The surface this nanobody covered was made mostly of beta strands, with hydrophobic and aromatic side chains lying alongside an arginine, a lysine and an asparagine from a loop. It belongs to a putative conserved secreted protein from an unclassified Synechococcus, and the sequence may be just one domain of that protein. All structures and binding effects here are model predictions, not experimental findings.

Target sequence: MLALLASALVSLGEQDAWTNCLYNNKSIACRRQFLCTEAPCGVFKLEWIDGLSDVFTLQRPGVAKNVGFYSDSRGGEWMLRGYAGSFALKNLQNHNTIIFAMTLSQCRTSGLSDLCE

Starting nanobody: QVQLVESGGGSVQAGGSLRLSCAASGNIYSLFRVGWFRQAPGKEREGVAALLTFIESKYYADSVKGRFTVSLDNAKNTVYLQMNSLKPEDTALYYCAATNALVLTFTLSEEYFKYWGQGTQVTVSA

Co-folded model of the target and the binder:
Amino acid sequence: MLALLASALVSLGEQDAWTNCLYNNKSIACRRQFLCTEAPCGVFKLEWIDGLSDVFTLQRPGVAKNVGFYSDSRGGEWMLRGYAGSFALKNLQNHNTIIFAMTLSQCRTSGLSDLCE
Amino acid sequence: QVQLVESGGGSVQAGGSLRLSCAASGNIYSLFRVGWFRQAPGKEREGVAALLTFIESKYYADSVKGRFTVSLDNAKNTVYLQMNSLKPEDTALYYCAATNALVLTFTLSEEYFKYWGQGTQVTVSA
């Protein structure tokens, strides 16, 4: 317990705990794993409780500070928008949506720290 | 410091239509959720409809489903409430409300809305 508190900053490359997420507005548990060993980290994996996963790679930042454009491993293009540490992704081709929440503190120590408000 | 300004209220006979507008002072996509609430005299304020701006999802109270439609005009930073087949029980002061925080619960509870307009009156006569 104390060792985990002493390393309060989340190390890049570790999986987050399972949390409630939304895929097309339907509840499903997911977790994030940032796939870099150094900051800034533009690659993360979303793992779903049903065993499927998606990897998102930052292609370019948005004009707004809380926006980024990502590709998935299947050629999908996504716009990510932050809302005070939580995030919405929208697929620009088929309009599928993903929402995942972090606390602002979690966000600031994550690979998405550039996109926290 | 988001300002919301409603317009489009008025009087109409039952069966008629009105469209309410809610103009926002900033980029509408910075508001995760925009919703409409109403308060009739002597009653508690209740949620009517809501829109997730970026996600484009829409939610309605059961009492208005099929009659009311919420929509977004991004170019005008405005959310609309189209109200069709109006009934006298739709008479109320209608409020636009919004939040810039993401919440995973899809609800019309006013506790999840941070910014509020001053309201526009809708009166439906029999």

Numbering is sequential along each chain and does not follow an antibody scheme. In the starting model, the binder's CDR1 lay against target Y83. CDR2 covered target M79, R81, A88, K90, T97 and I99 and also reached N25, while CDR3 spanned the surface from target Y83 and S86 to N20 and L22. Each variant was made from the best design so far and compared with it.

## Variant 1: S30V

The edit S30V replaced a CDR1 serine that only grazed target Y83. It was computed to be strongly unfavorable, and the starting design stayed in place. The model could no longer position the binder with confidence, so there were no new contacts to read. Losing such a faint contact hardly explains this, though a beta-branched valine with no hydroxyl may have disturbed the shape of the loop.

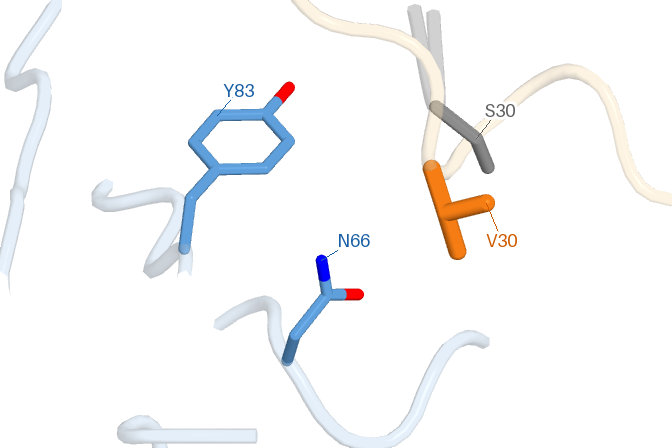
Close-up of S30V with target N66 and Y83, showing the old side chain in gray, the new one in orange and target residues in blue. Dashes in these pictures mark polar contacts in a single prediction; the discussion ignores those that don't recur across predictions.

## Variant 2: L52I and L102F

Binder L52 in CDR2, which brushed target N25, became isoleucine. Binder L102 in CDR3, which nestled against target Y83, S86, F87 and I99, became phenylalanine. Together the edits were computed to be highly unfavorable and were dropped. No reliable binding mode emerged. Both kept their hydrophobic character, which suggested a problem of shape, but this variant could not say at which position.

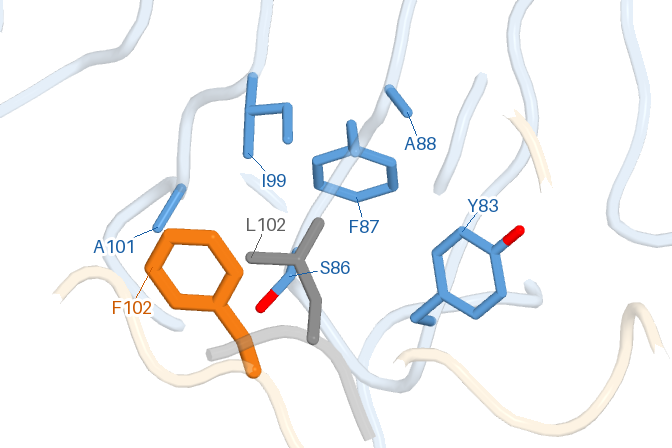
Close-up of L102F with target Y83, S86, F87, A88, I99 and A101.

## Variant 3: Y29M and E56A

Y29M changed a CDR1 residue whose backbone hydrogen-bonded to target Y83, and E56A removed the CDR2 carboxylate that formed a salt bridge with target K90. The pair was computed to be unfavorable by a wide margin, and neither edit was kept. The binder's placement became uncertain. Alanine cannot pair with lysine, so the missing salt bridge was one plausible cause. Methionine can still make a backbone hydrogen bond, but losing the ring may have mattered too.

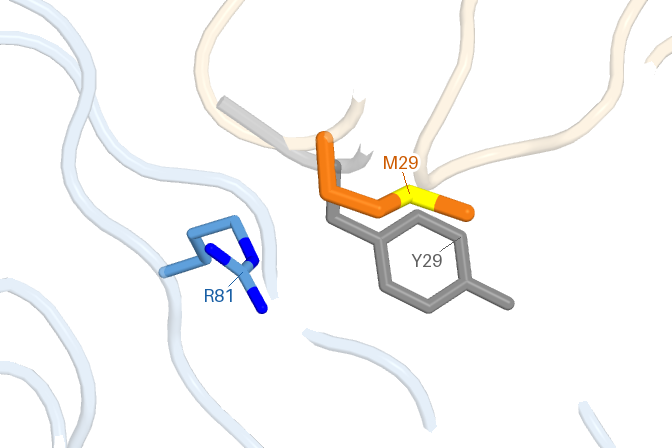
Close-up of Y29M with target R81.

## Variant 4: N100R and Y112D

Both edits fell in CDR3, where binder N100 made only slight contact with target Y83 and Y112 had no lasting contact with the target. This combination was computed to be favorable, and it became the best design so far.

R100 still only skimmed target Y83, and D112 stayed clear of the target. The new contact appeared elsewhere, with binder Y29 now resting against target R81, an arrangement that suits an aromatic ring and arginine's flat guanidinium group. The new charges may have adjusted how the loops sat, but that is an inference, and neither edit can be credited alone.

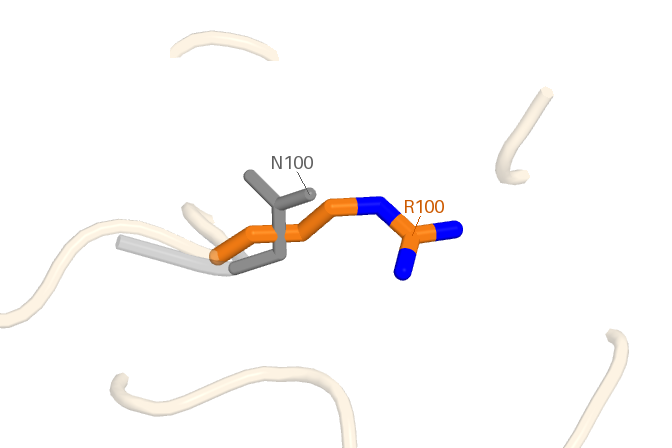
Close-up of N100R, with no target residue near enough to be drawn.

## Variant 5: L52Y

With N100R and Y112D now in the background, L52Y put a large aromatic residue at the CDR2 position that brushed target N25. The result was computed to be sharply unfavorable, so leucine stayed. The model found no dependable arrangement of the complex. Since L52 hardly met the target, its role may have been to support the binder's own loops, in a space that fitted leucine better than other shapes.

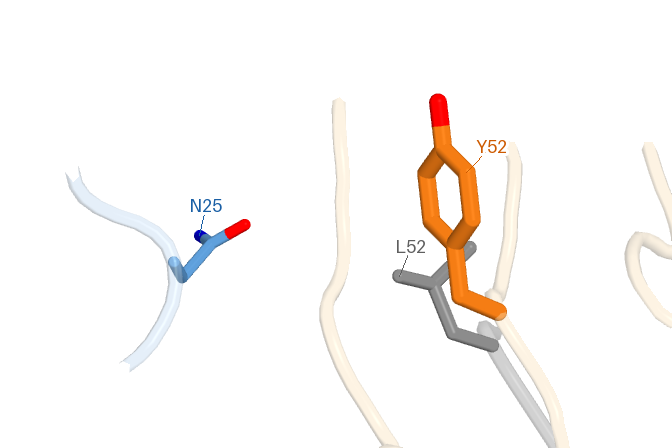
Close-up of L52Y with target N25.

## Variant 6: L102F

L102F was now made alone, again replacing the leucine that sat against target Y83, S86, F87 and I99. By itself it was computed to be very unfavorable, and it was discarded. Once more the binder could not be placed with confidence. The site probably lacked room for a broad, rigid ring. This edit could have been enough to account for variant 2, leaving the effect of L52I unknown.

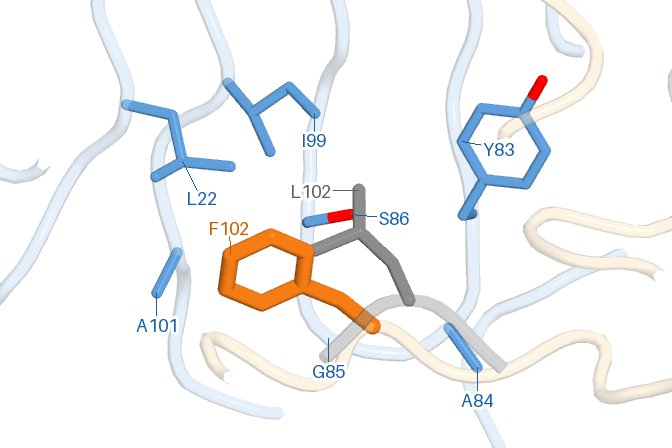
Close-up of L102F with target L22, Y83, A84, G85, S86, I99 and A101.

## Variant 7: A101K

Binder A101 in CDR3, which had no persistent contact with the target, became lysine. The edit was computed to be roughly neutral and was not carried forward. K101 did not engage the target either, and although binder F54 picked up a contact with target L89, no clear benefit followed. The lysine probably pointed into solvent, where its length and charge cost little.

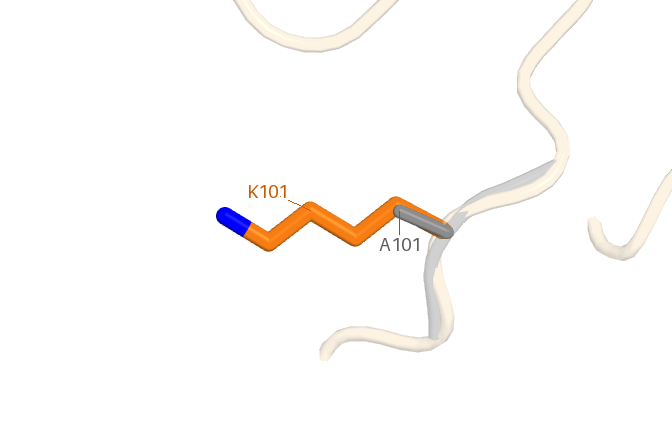
Close-up of binder A101K, with no target residue close enough to appear.

## Variant 8: F54W and Y59W

Two CDR2 aromatics became tryptophan. Binder F54 lay against target M79, R81, A88 and K90, and its backbone hydrogen-bonded to K90, whereas Y59 made no regular contact with the target. A strongly unfavorable effect was computed, and both edits were left behind. The model gave no trustworthy complex. An indole may have been too large for the space between the target's methionine, arginine and lysine side chains, although Y59W could also have contributed.

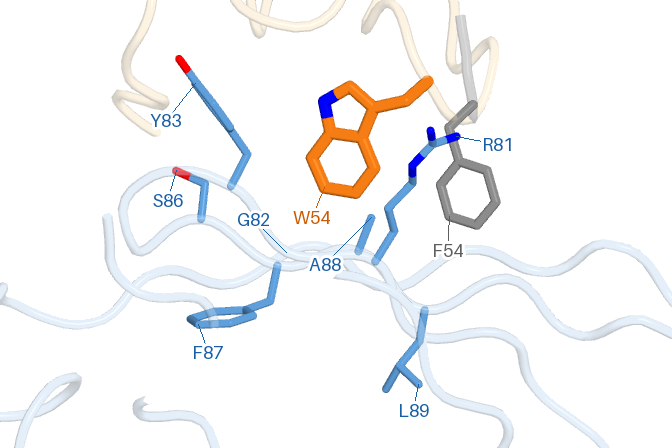
Close-up of F54W with target R81, G82, Y83, S86, F87, A88 and L89.

## Variant 9: F32M and L102N

F32M replaced the CDR1 ring that leaned on target Y83 and I99. L102N put a polar amide in place of the leucine that shared those partners and also met target S86 and F87. The variant was computed to be far less favorable than the best design so far and was set aside. Its binding mode was unresolved. Both edits probably weakened the same hydrophobic cluster, since methionine lacks a flat ring and asparagine is costly to bury, but their effects could not be separated.

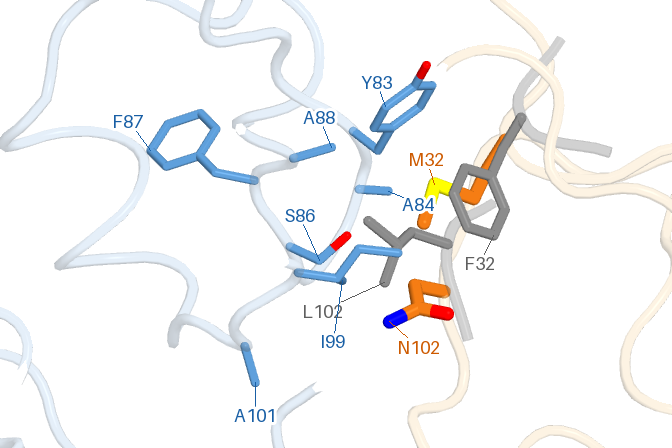
Close-up of L102N and F32M with target Y83, A84, S86, F87, A88, I99 and A101.

## Variant 10: L102A and F106I

In CDR3, L102A shortened the side chain facing target Y83, S86, F87 and I99, while F106I replaced a ring that rested on target L22. These edits were computed to be unfavorable, though less severely than the earlier variants involving L102, and they were not adopted.

This time the binder remained in a defined position. A102 still touched target Y83 and S86, and its backbone formed hydrogen bonds to S86 and to the backbone of target A84, but it no longer reached F87 or I99. I106 kept the contact with target L22. The new hydrogen bonds apparently did not make up for the lost hydrophobic packing, although part of the cost may have come from F106I.

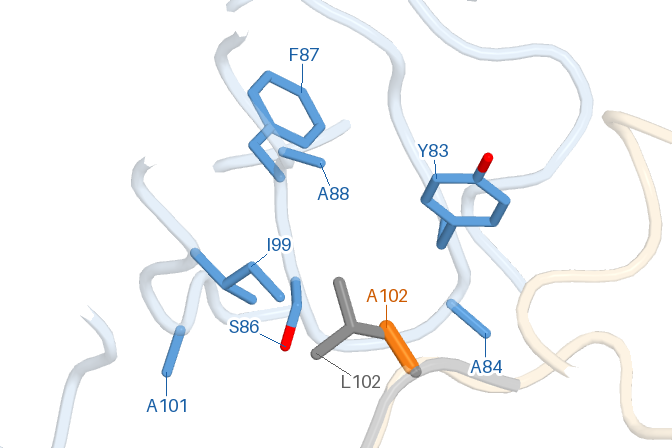
Close-up of L102A with target Y83, A84, S86, F87, A88, I99 and A101.

## Variant 11: F32V

F32V put a short, branched side chain where the binder's phenylalanine met target Y83 and I99. The computed effect was heavily unfavorable, and F32 was retained. No convincing placement of the binder remained. Valine is hydrophobic, but it probably could not span the distance between those target residues. Together with variant 9, this suggested a need for the reach and flat face of the ring.

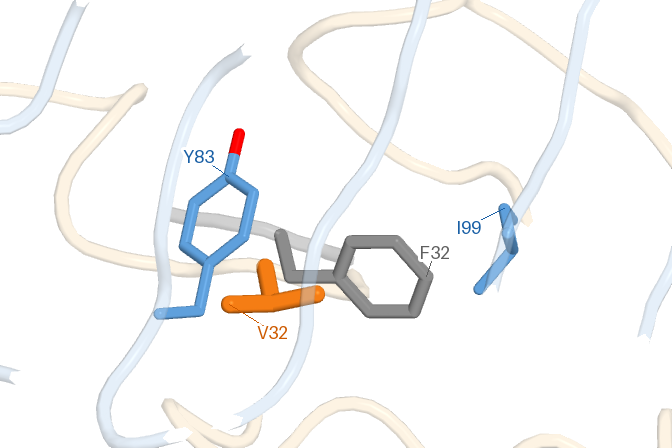
Close-up of F32V with target Y83 and I99.

## Variant 12: K58A

K58A trimmed a CDR2 lysine that had no sustained contact with the target. The edit was computed to be favorable and joined N100R and Y112D in the best design so far. A58 did not meet the target either, so the contacts did not explain the gain. Removing a positive charge from a loop that faced target R81 and K90 might have eased repulsion, or alanine might simply have suited the local backbone.

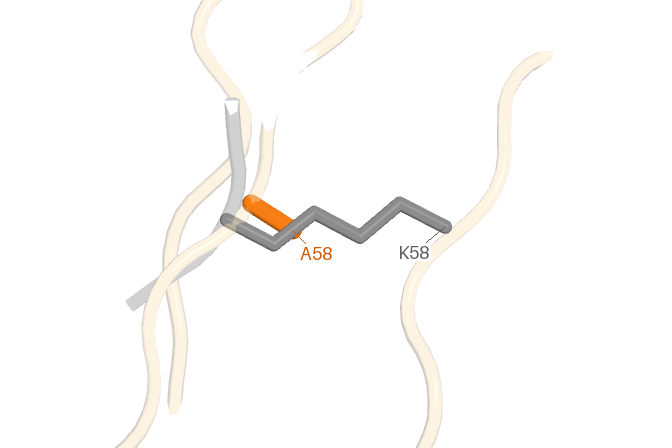
Close-up of K58A, with no target residue within drawing distance.

## Variant 13: F54M and L104W

F54M took away the CDR2 ring seated against target M79, R81, A88 and K90. L104W enlarged a CDR3 leucine that fitted among target N20, L22, I99 and A101. Computed to be unfavorable by a large margin, the pair was not kept. The model could not settle on a complex. Methionine may have filled the phenylalanine's site poorly, tryptophan may have crowded the leucine's site, or both.

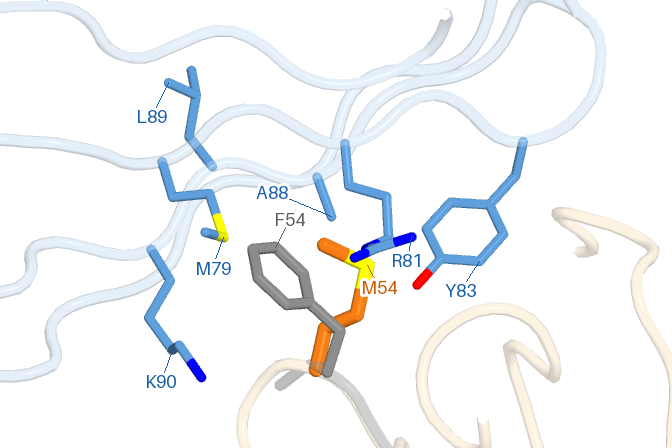
Close-up of F54M with target M79, R81, Y83, A88, L89 and K90, with the variant laid onto the earlier design's pose.

## Variant 14: L31D

L31D introduced a negative charge at a CDR1 position that lightly touched target Y83. It was computed to be strongly unfavorable, and leucine remained.

D31 did contact target R81 and form a salt bridge with it, but the binder shifted. Binder Y29 lost both its contact with target R81 and its backbone hydrogen bond to target Y83. Binder F32 also came away from Y83, which binder L104 now touched. The salt bridge seemed to have come at the expense of a more valuable CDR1 arrangement, a reminder to check what a new interaction displaces.

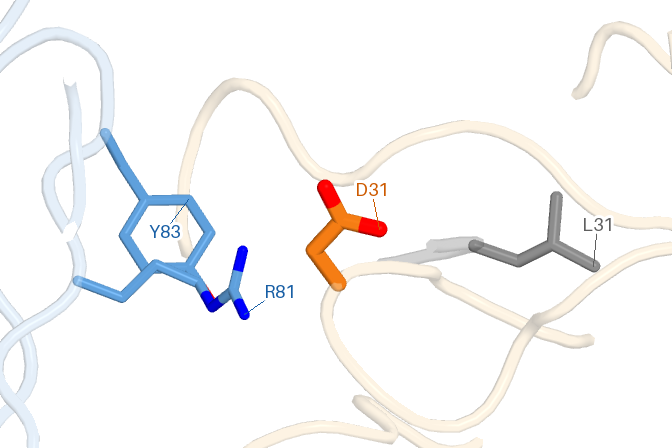
Close-up of L31D with target R81 and Y83, with the old binder laid onto the new pose.

## Variant 15: F54H

F54H was a lone edit at the CDR2 position that contacted target M79, R81, A88 and K90. This variant was computed to be very unfavorable and was dropped. The binder's position could not be reliably modelled. Histidine is smaller and more polar than phenylalanine, so it probably made a poorer partner for methionine, alanine and the aliphatic stems of arginine and lysine. Read alongside the paired tryptophan and methionine variants, it suggested that both size and nonpolar character mattered here.

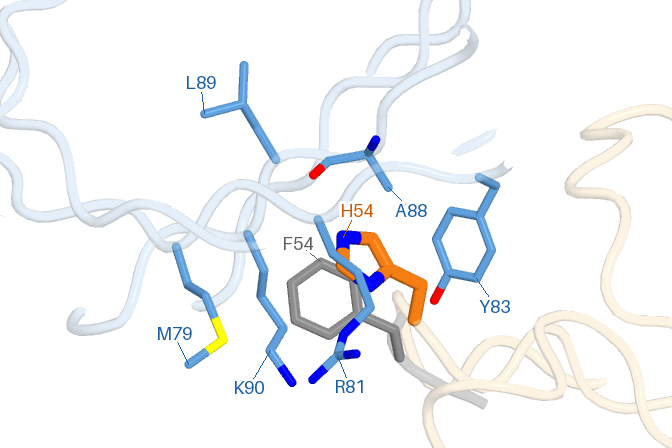
Close-up of F54H with target M79, R81, Y83, A88, L89 and K90, with the variant superimposed on the earlier design's pose.

## Variant 16: S57D and L104F

S57D replaced the CDR2 serine that hydrogen-bonded to target N25, and L104F put a ring in place of the leucine among target N20, L22, I99 and A101. The two were computed to be highly unfavorable together, and the best design so far stood. No well-defined complex was predicted. Aspartate may have spoiled the short hydrogen bond, and phenylalanine may have been too bulky. Both aromatic edits at L104 came with a second edit, so crowding there remained a suspicion.

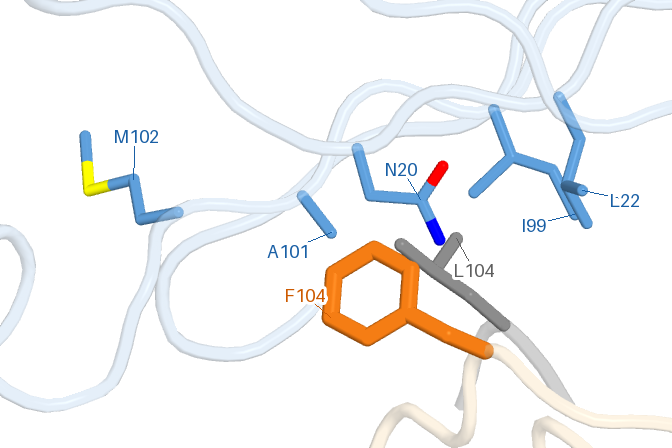
Close-up of L104F with target N20, L22, I99, A101 and M102.

## The resulting design

The best design overall was variant 12, carrying K58A, N100R and Y112D. It was computed to be far more favorable than the start, with an interface predicted at moderate confidence.

Final nanobody: QVQLVESGGGSVQAGGSLRLSCAASGNIYSLFRVGWFRQAPGKEREGVAALLTFIESAYYADSVKGRFTVSLDNAKNTVYLQMNSLKPEDTALYYCAATRALVLTFTLSEEDFKYWGQGTQVTVSA

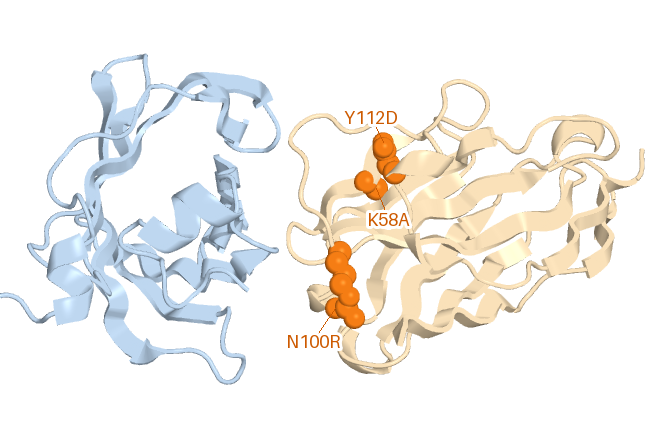
The whole final complex, with the target in pale blue, the binder in pale orange and the side chains that differ from the start as orange spheres.

## What this target wants from a binder

The predictions favored keeping a closely fitted hydrophobic core. Single edits gave the clearest support for binder F32 against target Y83 and I99, binder F54 against target M79, R81, A88 and K90, and binder L102 against target Y83, S86, F87 and I99. The first two appeared to need a full-sized nonpolar ring, and the third a medium-sized aliphatic side chain.

Around them, the final model placed binder L104 among target N20, L22, I99 and A101, binder I55 on target T97 and I99, and binder F106 on target L22 and N25. Binder Y29 lay against target R81 with its backbone bonded to Y83, while binder E56 paired with target K90 and binder S57 hydrogen-bonded to target N25. The predictions favored leaving these in place with less certainty, since I55 was never edited and the others were changed only in pairs.

They argued against enlarging the contacting leucines, shrinking the core rings or making the core polar. They also argued against treating lightly contacting positions as free, since S30V, L31D and L52Y each carried a large computed cost. The predicted gains came from changing charge at positions with little or no target contact, through K58A and the N100R and Y112D pair, while the core stayed intact.